The surface covered by the binder was a mostly helical face of a tetratricopeptide repeat protein from Microcystis, where exposed phenylalanine, valine and isoleucine side chains were bordered by arginines. A minibinder of 63 residues lay across this face, chiefly through the first two of its three helices.

Target sequence: MSVWGKSSYSRYVRGKFSYNFRGEIYKRQKRYPEALQDYQKLLELDEKNLIAITNIGLIHYEQGDLNLASSQFQKSLEINPQSAENQLALAVTLYRQGNTGKAIKLAKSALKIDPEFSQVETLQKNLWGDKIIADARKLLSQL

Starting binder: MSREERIELYKEYLKEAYEDTGRDEKELKFAYEYQISNIEDEEMREIIKEAVKKLLEEIKKQQ

Predicted starting complex, target first:
């Protein structure tokens, strides 16, 4: 007999909501180890949670771990290839890594999908950190 | 689960996060606004809005 009644569903939903919500606060506070733990718990509950994968990538970028950031943004694009946010995030990562030609092509593709991502305000609303925003401004100025 | 029970459940989720992250109302409101903007389900949006409202009222009473 299954014990997955309402209380089991409630705990599962609580876990997903609480980790996402708290992780976002930790990320904004730049408490990256705590934020990463919460986003990783989200992925244990829902391996295709795009918000978690993207935010893990953004955190890795702010920490200077560009290969790890790239891996997360690519994983997000495997789930949703039409994500302007993750295309631009990957483009900025490529730009920082010295792959300017590829970065420009991907950034242009992102802006075709959603031109609002050319605006710093849009990046801030999506909780992008200071380093990736600064690098995004540099890349976007070369389009 | 009733609407009222869901509201209380989400209020408890929000309260736990608020307590764990240092009881900063500014950060609570910012994270709430971000989450609401990403929710398309109108019923879920209303439940979360009500839960935040109740939590903020509790916080005010404790000041």
């Amino acid at each position: 007999m299954s014990v997955w009644g309402k209380s089991s569903y409630s705990r599962y939903v609580r876990g997903k909501f609480s980790y996402n919500f708290r992780g976002e606060i930790y990320k904004r506070q730049k408490r990256y180890p705590e934020a990463l733990q919460d986003y990783q718990k989200l992925l244990e509950l829902d391996e295709k949670n795009l918000i978690a994968i993207t935010n893990i990538g953004l955190i890795h970028y702010e920490q200077g771990d560009l290969n790890l950031a790239s891996s997360q943004f690519q994983k997000s694009l495997e789930i949703n290839p039409q994500s302007a946010e993750n295309q631009l995030a990957l483009a900025v990562t490529l730009y920082r890594q010295g792959n300017t030609g590829k970065a420009i092509k991907l950034a242009k593709s992102a802006l075709k999908i959603d031109p609002e991502f050319s605006q710093v305000e849009t990046l801030q609303k999506n909780l992008w950190g200071d380093k990736i925003i600064a690098d995004a401004r540099k890349l976007l100025s070369q389009l | 689960m009733s609407r009222e029970e869901r509201i209380e459940l989400y209020k408890e989720y929000l309260k736990e996060a608020y307590e764990d992250t240092g009881r900063d109302e500014k950060e609570l409101k910012f994270a709430y606004e971000y989450q609401i903007s990403n929710i398309e389900d109108e019923e879920m949006r209303e439940i979360i809005k009500e839960a935040v409202k109740k939590l903020l009222e509790e916080i005010k009473k404790q000041q």

All structures and outcomes were computed, not measured. Each mutant was made from, and compared with, the best design so far, called the incumbent. Residues belong to the binder unless assigned to the target.

## Positions 10 and 27

Tyr10Arg + Glu27Arg scored far below the starting design. Tyr10 in helix 1 had rested on target Val13 and Phe17, while Glu27 in helix 2 had formed a salt bridge with target Arg28. The mutant could not be placed reliably. Lost aromatic packing and charge repulsion were both plausible causes.

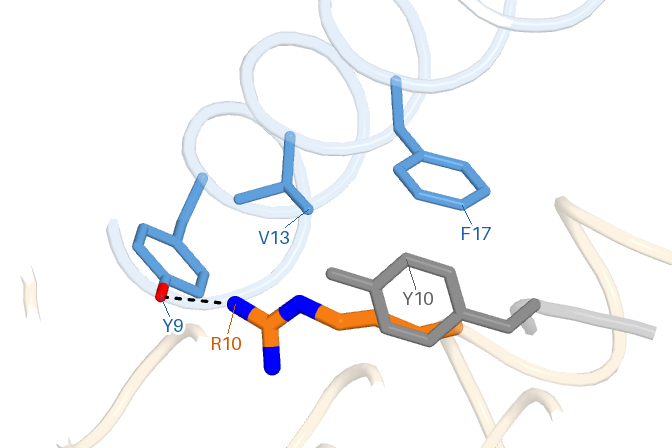
Tyr10Arg is shown with the old side chain in gray, the new in orange, and target Tyr9, Val13 and Phe17 in blue. Each close-up shows one of several predicted models, with close polar atoms joined by dashes; the discussion ignores those that don't recur across predictions.

## Positions 14 and 30

Leu14Phe + Phe30Lys left predicted affinity about the same. In helix 1, Leu14 had touched target Phe17 and Phe21, whereas phenylalanine reached only the latter. Lys30 in helix 2 still lay against target Arg28, bringing like charges together. These apparent drawbacks did not explain the neutral result, and the pair was not kept.

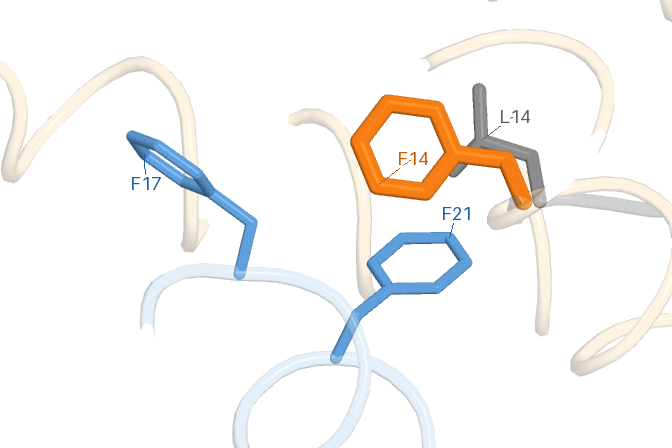
Leu14Phe is shown beside target Phe17 and Phe21.

## Position 13

Tyr13Trp was predicted to improve binding and was carried forward. This helix 1 residue gave up hydrogen bonds to the backbone of target Ser10 and Arg14 but stayed against target Val13, Arg14 and Phe17. The broader indole ring probably covered that patch well enough to outweigh the loss.

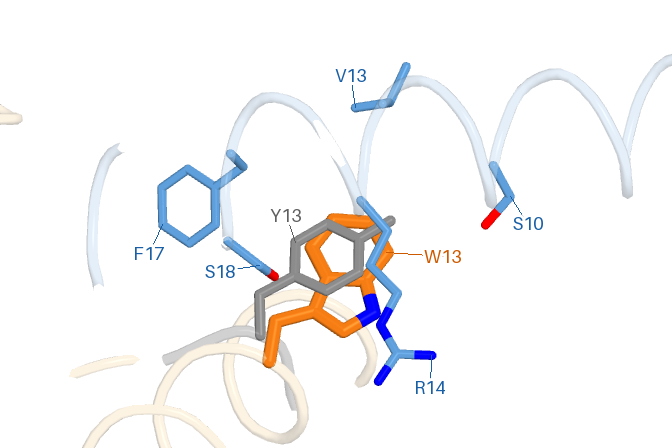
Tyr13Trp appears with target Ser10, Val13, Arg14 and Phe17.

## Positions 14 and 35

With Leu14Phe + Gln35Trp, predicted affinity decreased. Position 14 again lost target Phe17. In helix 2, Trp35 reached that ring and kept target Phe21, but forfeited glutamine's hydrogen bond to target Asn20. Two larger rings may have crowded the patch, since Tyr10 also lost contact with it.

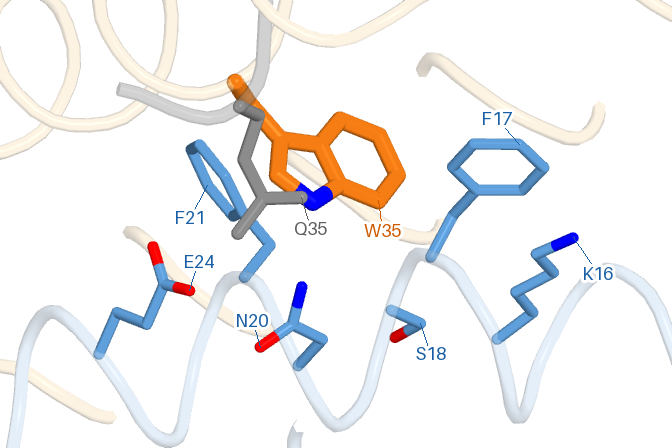
Gln35Trp is drawn near target Phe17, Asn20 and Phe21.

## Position 14

Leu14Asn made the design less likely to bind, by the model. Asparagine touched target Phe17 and Phe21, as leucine had. The likely cost was burying a polar amide against rings that could not replace its hydrogen bonds with water.

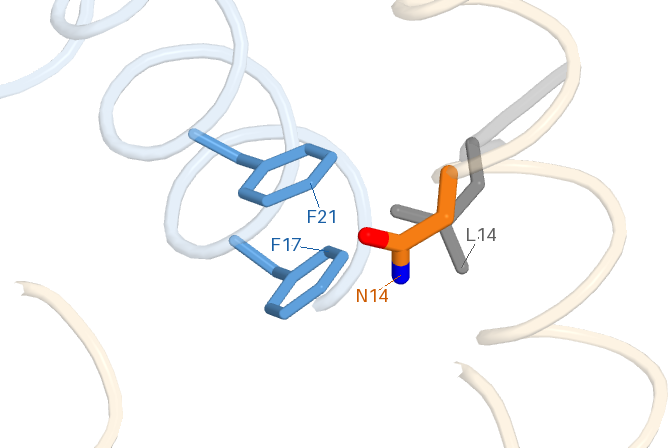
Leu14Asn appears beside target Phe17 and Phe21.

## Positions 21 and 30

Thr21Met + Phe30Glu was predicted to diminish binding greatly. Thr21 in helix 1 had nestled among target Arg22, Ile25 and Tyr26, and Phe30 had covered target Arg28 and Leu127. No dependable arrangement emerged for the mutant. Methionine may have been too long, or glutamate a poor replacement for the ring despite the nearby positive charge.

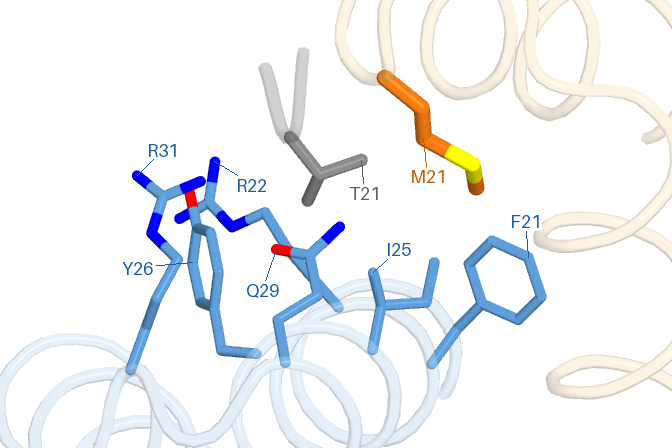
Thr21Met is shown among target Arg22, Ile25, Tyr26 and Gln29.

## Positions 28 and 30

Leu28Met + Phe30Tyr, both in helix 2, scored above the incumbent and replaced it. Flexible Met28 kept leucine's contact with target Phe21 and added target Ile25, while Tyr30 retained target Arg28 but left target Leu127. Elsewhere, Asp24 gained a hydrogen bond to target Gln29. Fuller hydrophobic packing may have helped, although neither substitution was tested alone.

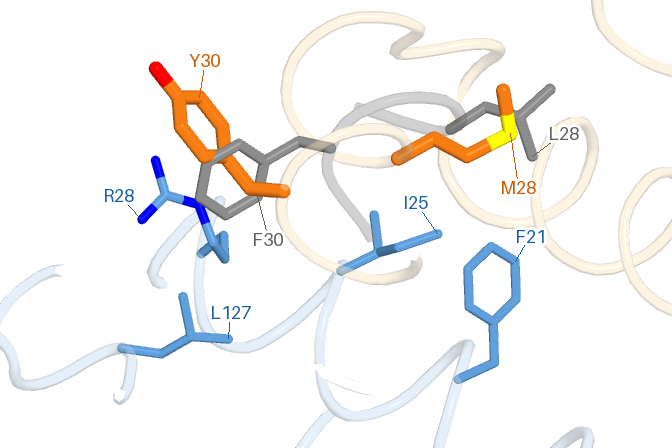
Leu28Met + Phe30Tyr appears with target Phe21, Ile25, Arg28 and Leu127.

## Positions 21 and 35

Predicted affinity decreased sharply with Thr21Trp + Gln35Phe. Thr21 had combined close packing with a backbone hydrogen bond to target Gln29, and Gln35 had touched target Phe17 and Phe21. The mutant's placement was uncertain. As with methionine, excess bulk at position 21 was a possible cause, but Phe35 could also have contributed.

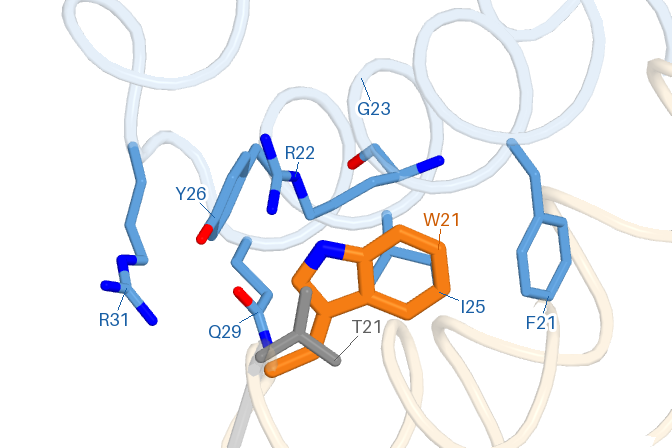
Thr21Trp, laid onto the earlier design's pose, is shown with target Arg22, Ile25, Tyr26 and Gln29.

## Position 38

Asn38Val scored about level with the incumbent and was not retained. Asparagine in helix 2 had leaned on target Ile51, which valine only grazed. This contact therefore seemed to contribute little.

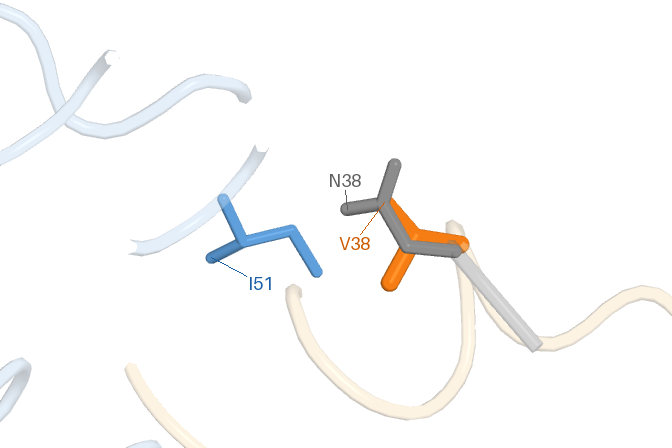
Asn38Val is drawn with target Ile51.

## Positions 16 and 34

The mutant Glu16Lys + Tyr34Glu was far less likely to bind, by the model. Glu16 in helix 1 had formed a salt bridge with target Arg14, and Tyr34 in helix 2 had lain against target Glu24, Asn126 and Leu127. The new contacts could not be established, but each substitution risked bringing like charges together.

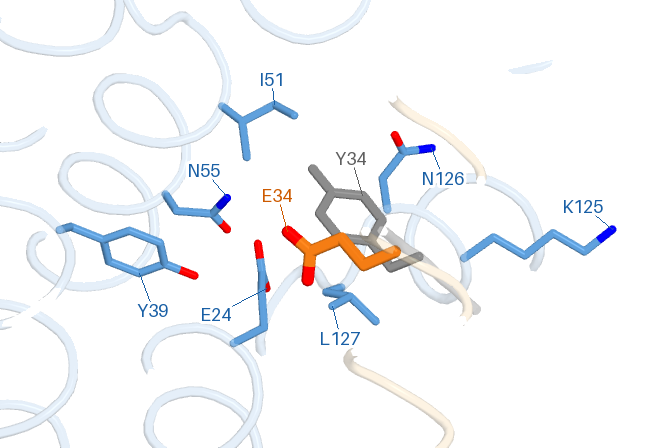
Tyr34Glu, laid onto the earlier design's pose, appears with target Glu24, Asn126 and Leu127.

## Positions 10 and 35

Tyr10Thr + Gln35Phe was predicted to impair binding severely. The smaller Thr10 exchanged packing against target Phe17 for a hydrogen bond to target Tyr9, and Trp13 also lost target Phe17. Phe35 kept both target phenylalanines and added target Asn20. New contacts from Met1 suggested that helix 1 had shifted, perhaps loosening its hold on the aromatic patch.

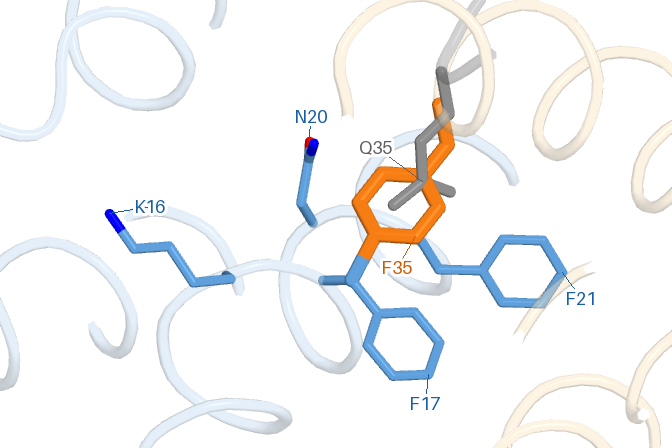
Gln35Phe is shown near target Lys16, Phe17, Asn20 and Phe21.

## Positions 24 and 48

Asp24Glu + Ile48Arg scored below the incumbent. In the loop, Glu24 preserved the hydrogen bond to target Gln29. In helix 3, Arg48 still touched target Phe17, although Gln35 no longer did. Placing a charge beside this hydrophobic ring seemed the likelier cost, but its effect was not isolated.

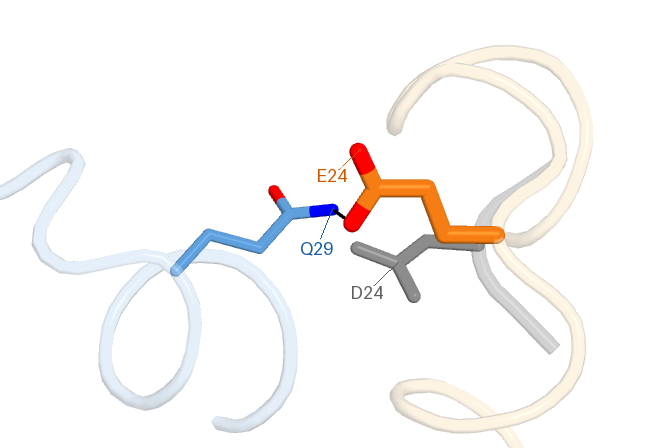
Asp24Glu appears beside target Gln29.

## Position 21

Thr21Val was predicted to diminish binding. Valine kept target Ile25 and Tyr26 and the backbone hydrogen bond to target Gln29, and added another to target Arg31. However, it lost target Arg22, and Tyr32 parted from target Phe21. Because valine and threonine are similar in size, the hydroxyl group probably mattered.

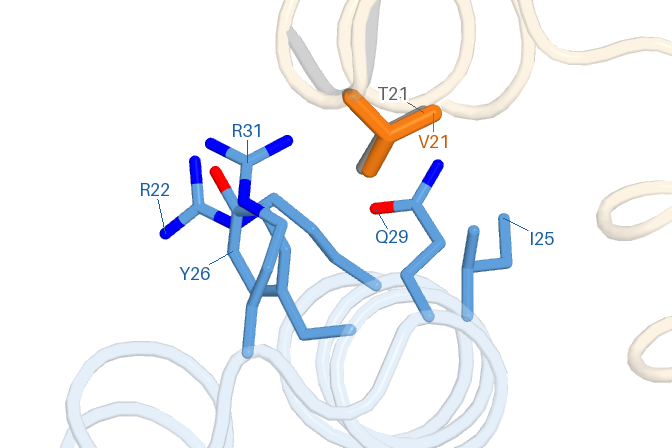
Thr21Val is drawn among target Arg22, Ile25, Tyr26, Gln29 and Arg31.

## Positions 14 and 48

With Leu14Ile + Ile48Val, predicted affinity increased, and the mutant became the incumbent. Position 14 still touched target Phe17 and Phe21, and position 48 still touched target Phe17, so the contacts did not explain the gain. The reshaped aliphatic pair may have fitted the rings more closely.

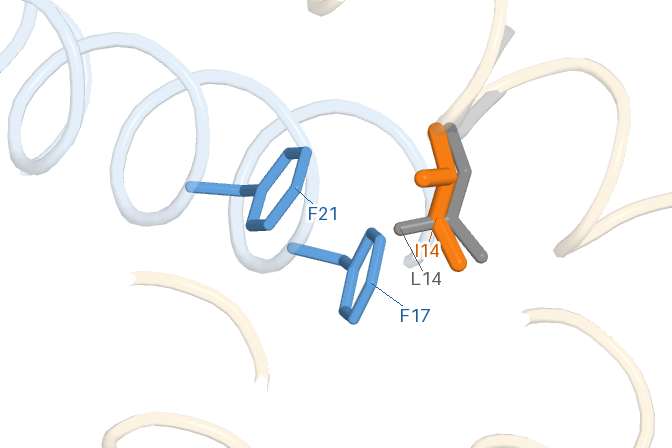
Leu14Ile is shown with target Phe17 and Phe21.

## Positions 12 and 32

Glu12Lys + Tyr32Phe was predicted to impair binding. Position 12 in helix 1 made no lasting target contact in either form, and Phe32 in helix 2 met target Phe21 as tyrosine had. The contacts offered no explanation, though the missing hydroxyl or added positive charge might have mattered.

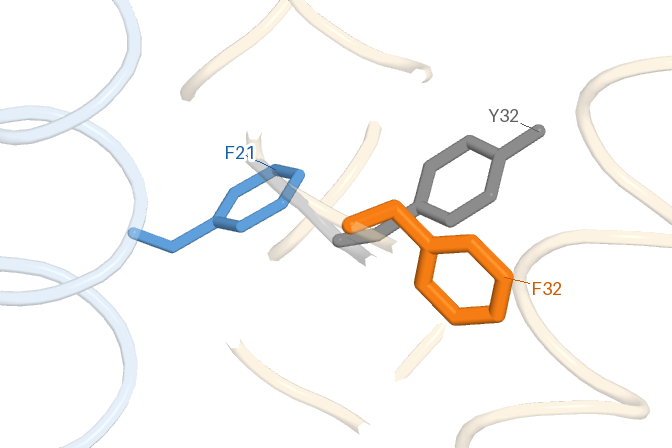
Tyr32Phe appears beside target Phe21.

## Positions 35 and 44

Gln35Leu + Met44Leu was about as likely to bind as the incumbent, by the model, and was not kept. Leu35 stayed against target Phe17 and Phe21, but lost target Asn20 and glutamine's hydrogen bond to the backbone of target Phe17. Neither residue at position 44, in helix 3, engaged the target consistently.

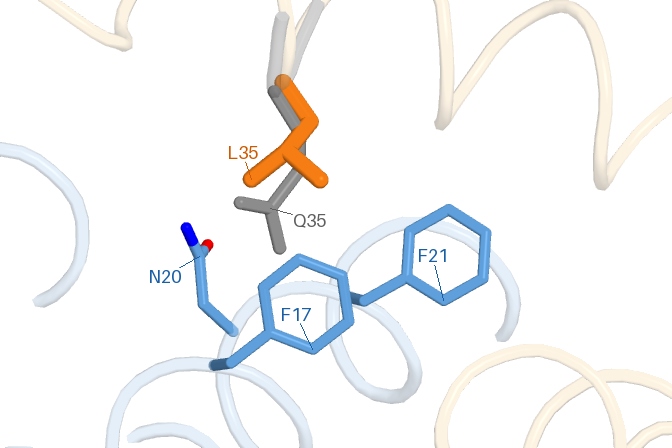
Gln35Leu is drawn with target Phe17, Asn20 and Phe21.

## Position 35

Gln35Leu alone left predicted affinity essentially unchanged, and glutamine was retained. Leucine again preserved packing against both target phenylalanines without the hydrogen bond. That bond was apparently dispensable, or offset by greater hydrophobic burial.

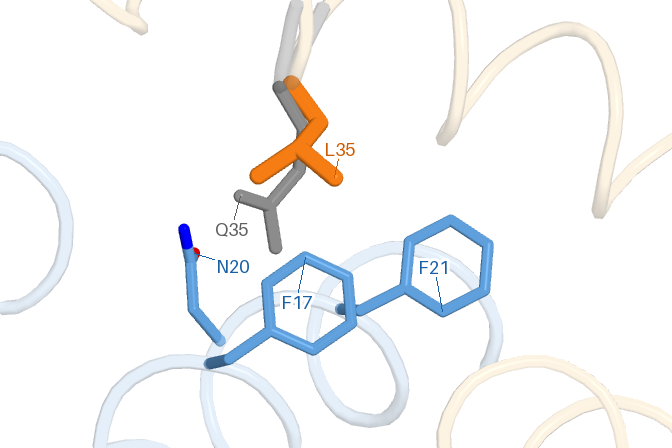
Gln35Leu appears near target Phe17, Asn20 and Phe21.

## Positions 10 and 32

Tyr10His + Tyr32Glu scored far below the incumbent. His10 kept target Phe17 and added a hydrogen bond to target Tyr9. Glu32 scarcely reached target Phe21, which tyrosine had covered, and Asp24 lost its bond to target Gln29. Greater polarity around the aromatic patch was a plausible cause.

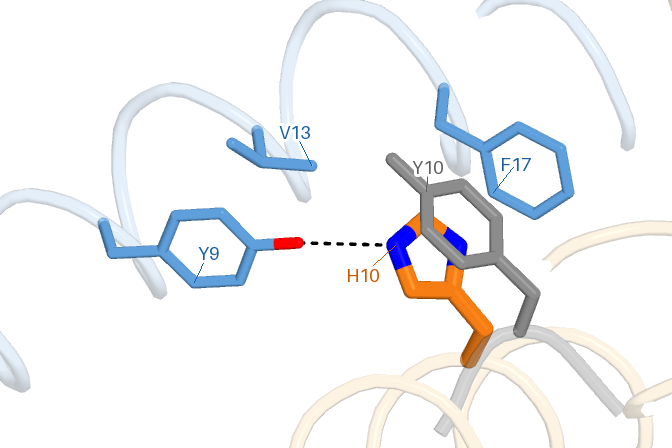
Tyr10His is shown with target Tyr9, Val13 and Phe17.

## Positions 13 and 31

Predicted affinity decreased greatly with Trp13Pro + Ala31Trp. Pro13 retained target Arg14 but lost target Val13 and Phe17. In helix 2, Trp31 kept target Phe21, while both it and Met28 lost target Ile25. Proline may have distorted helix 1, and tryptophan may have prevented the close approach that alanine allowed.

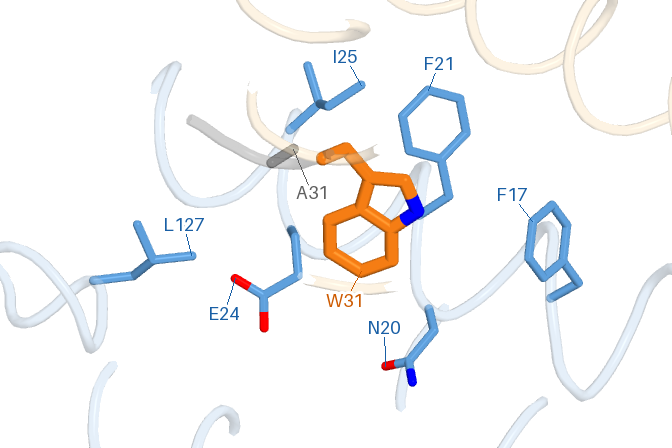
Ala31Trp is drawn near target Phe21, Glu24 and Ile25.

## What the target wanted from a binder

The best design carried Tyr13Trp + Leu14Ile + Leu28Met + Phe30Tyr + Ile48Val. It scored far above the starting design, and its interface was predicted with confidence.

Final binder: MSREERIELYKEWIKEAYEDTGRDEKEMKYAYEYQISNIEDEEMREIVKEAVKKLLEEIKKQQ

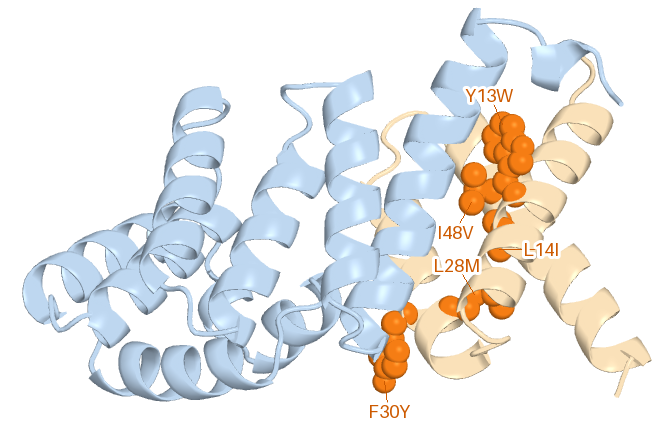
The final complex is shown with the target in pale blue, the binder in pale orange and the substituted side chains as orange spheres.

The predictions favored hydrophobic cover over target Val13, Phe17, Phe21 and Ile25. Aromatic Tyr10, Trp13 and Tyr32 supplied it, together with nonpolar Ile14, Met28 and Val48 and small Ala31. Of the retained substitutions, only Tyr13Trp was shown to raise predicted affinity by itself. Position 35 accepted glutamine or leucine, and threonine was preferred at 21. Around this core, acidic Glu16, Asp20 and Glu27 paired with target Arg14, Arg22 and Arg28, respectively, Asp24 bonded to target Gln29, and Tyr30 and Tyr34 covered the edge.

The predictions disfavored asparagine at 14 and valine at 21. Less directly, the double mutants argued against charges beside the target phenylalanines, reversal of the acidic rim, loss of tyrosine at 10, 32 or 34, bulky residues at 21 or 31, aromatic rings at 35, and proline at 13.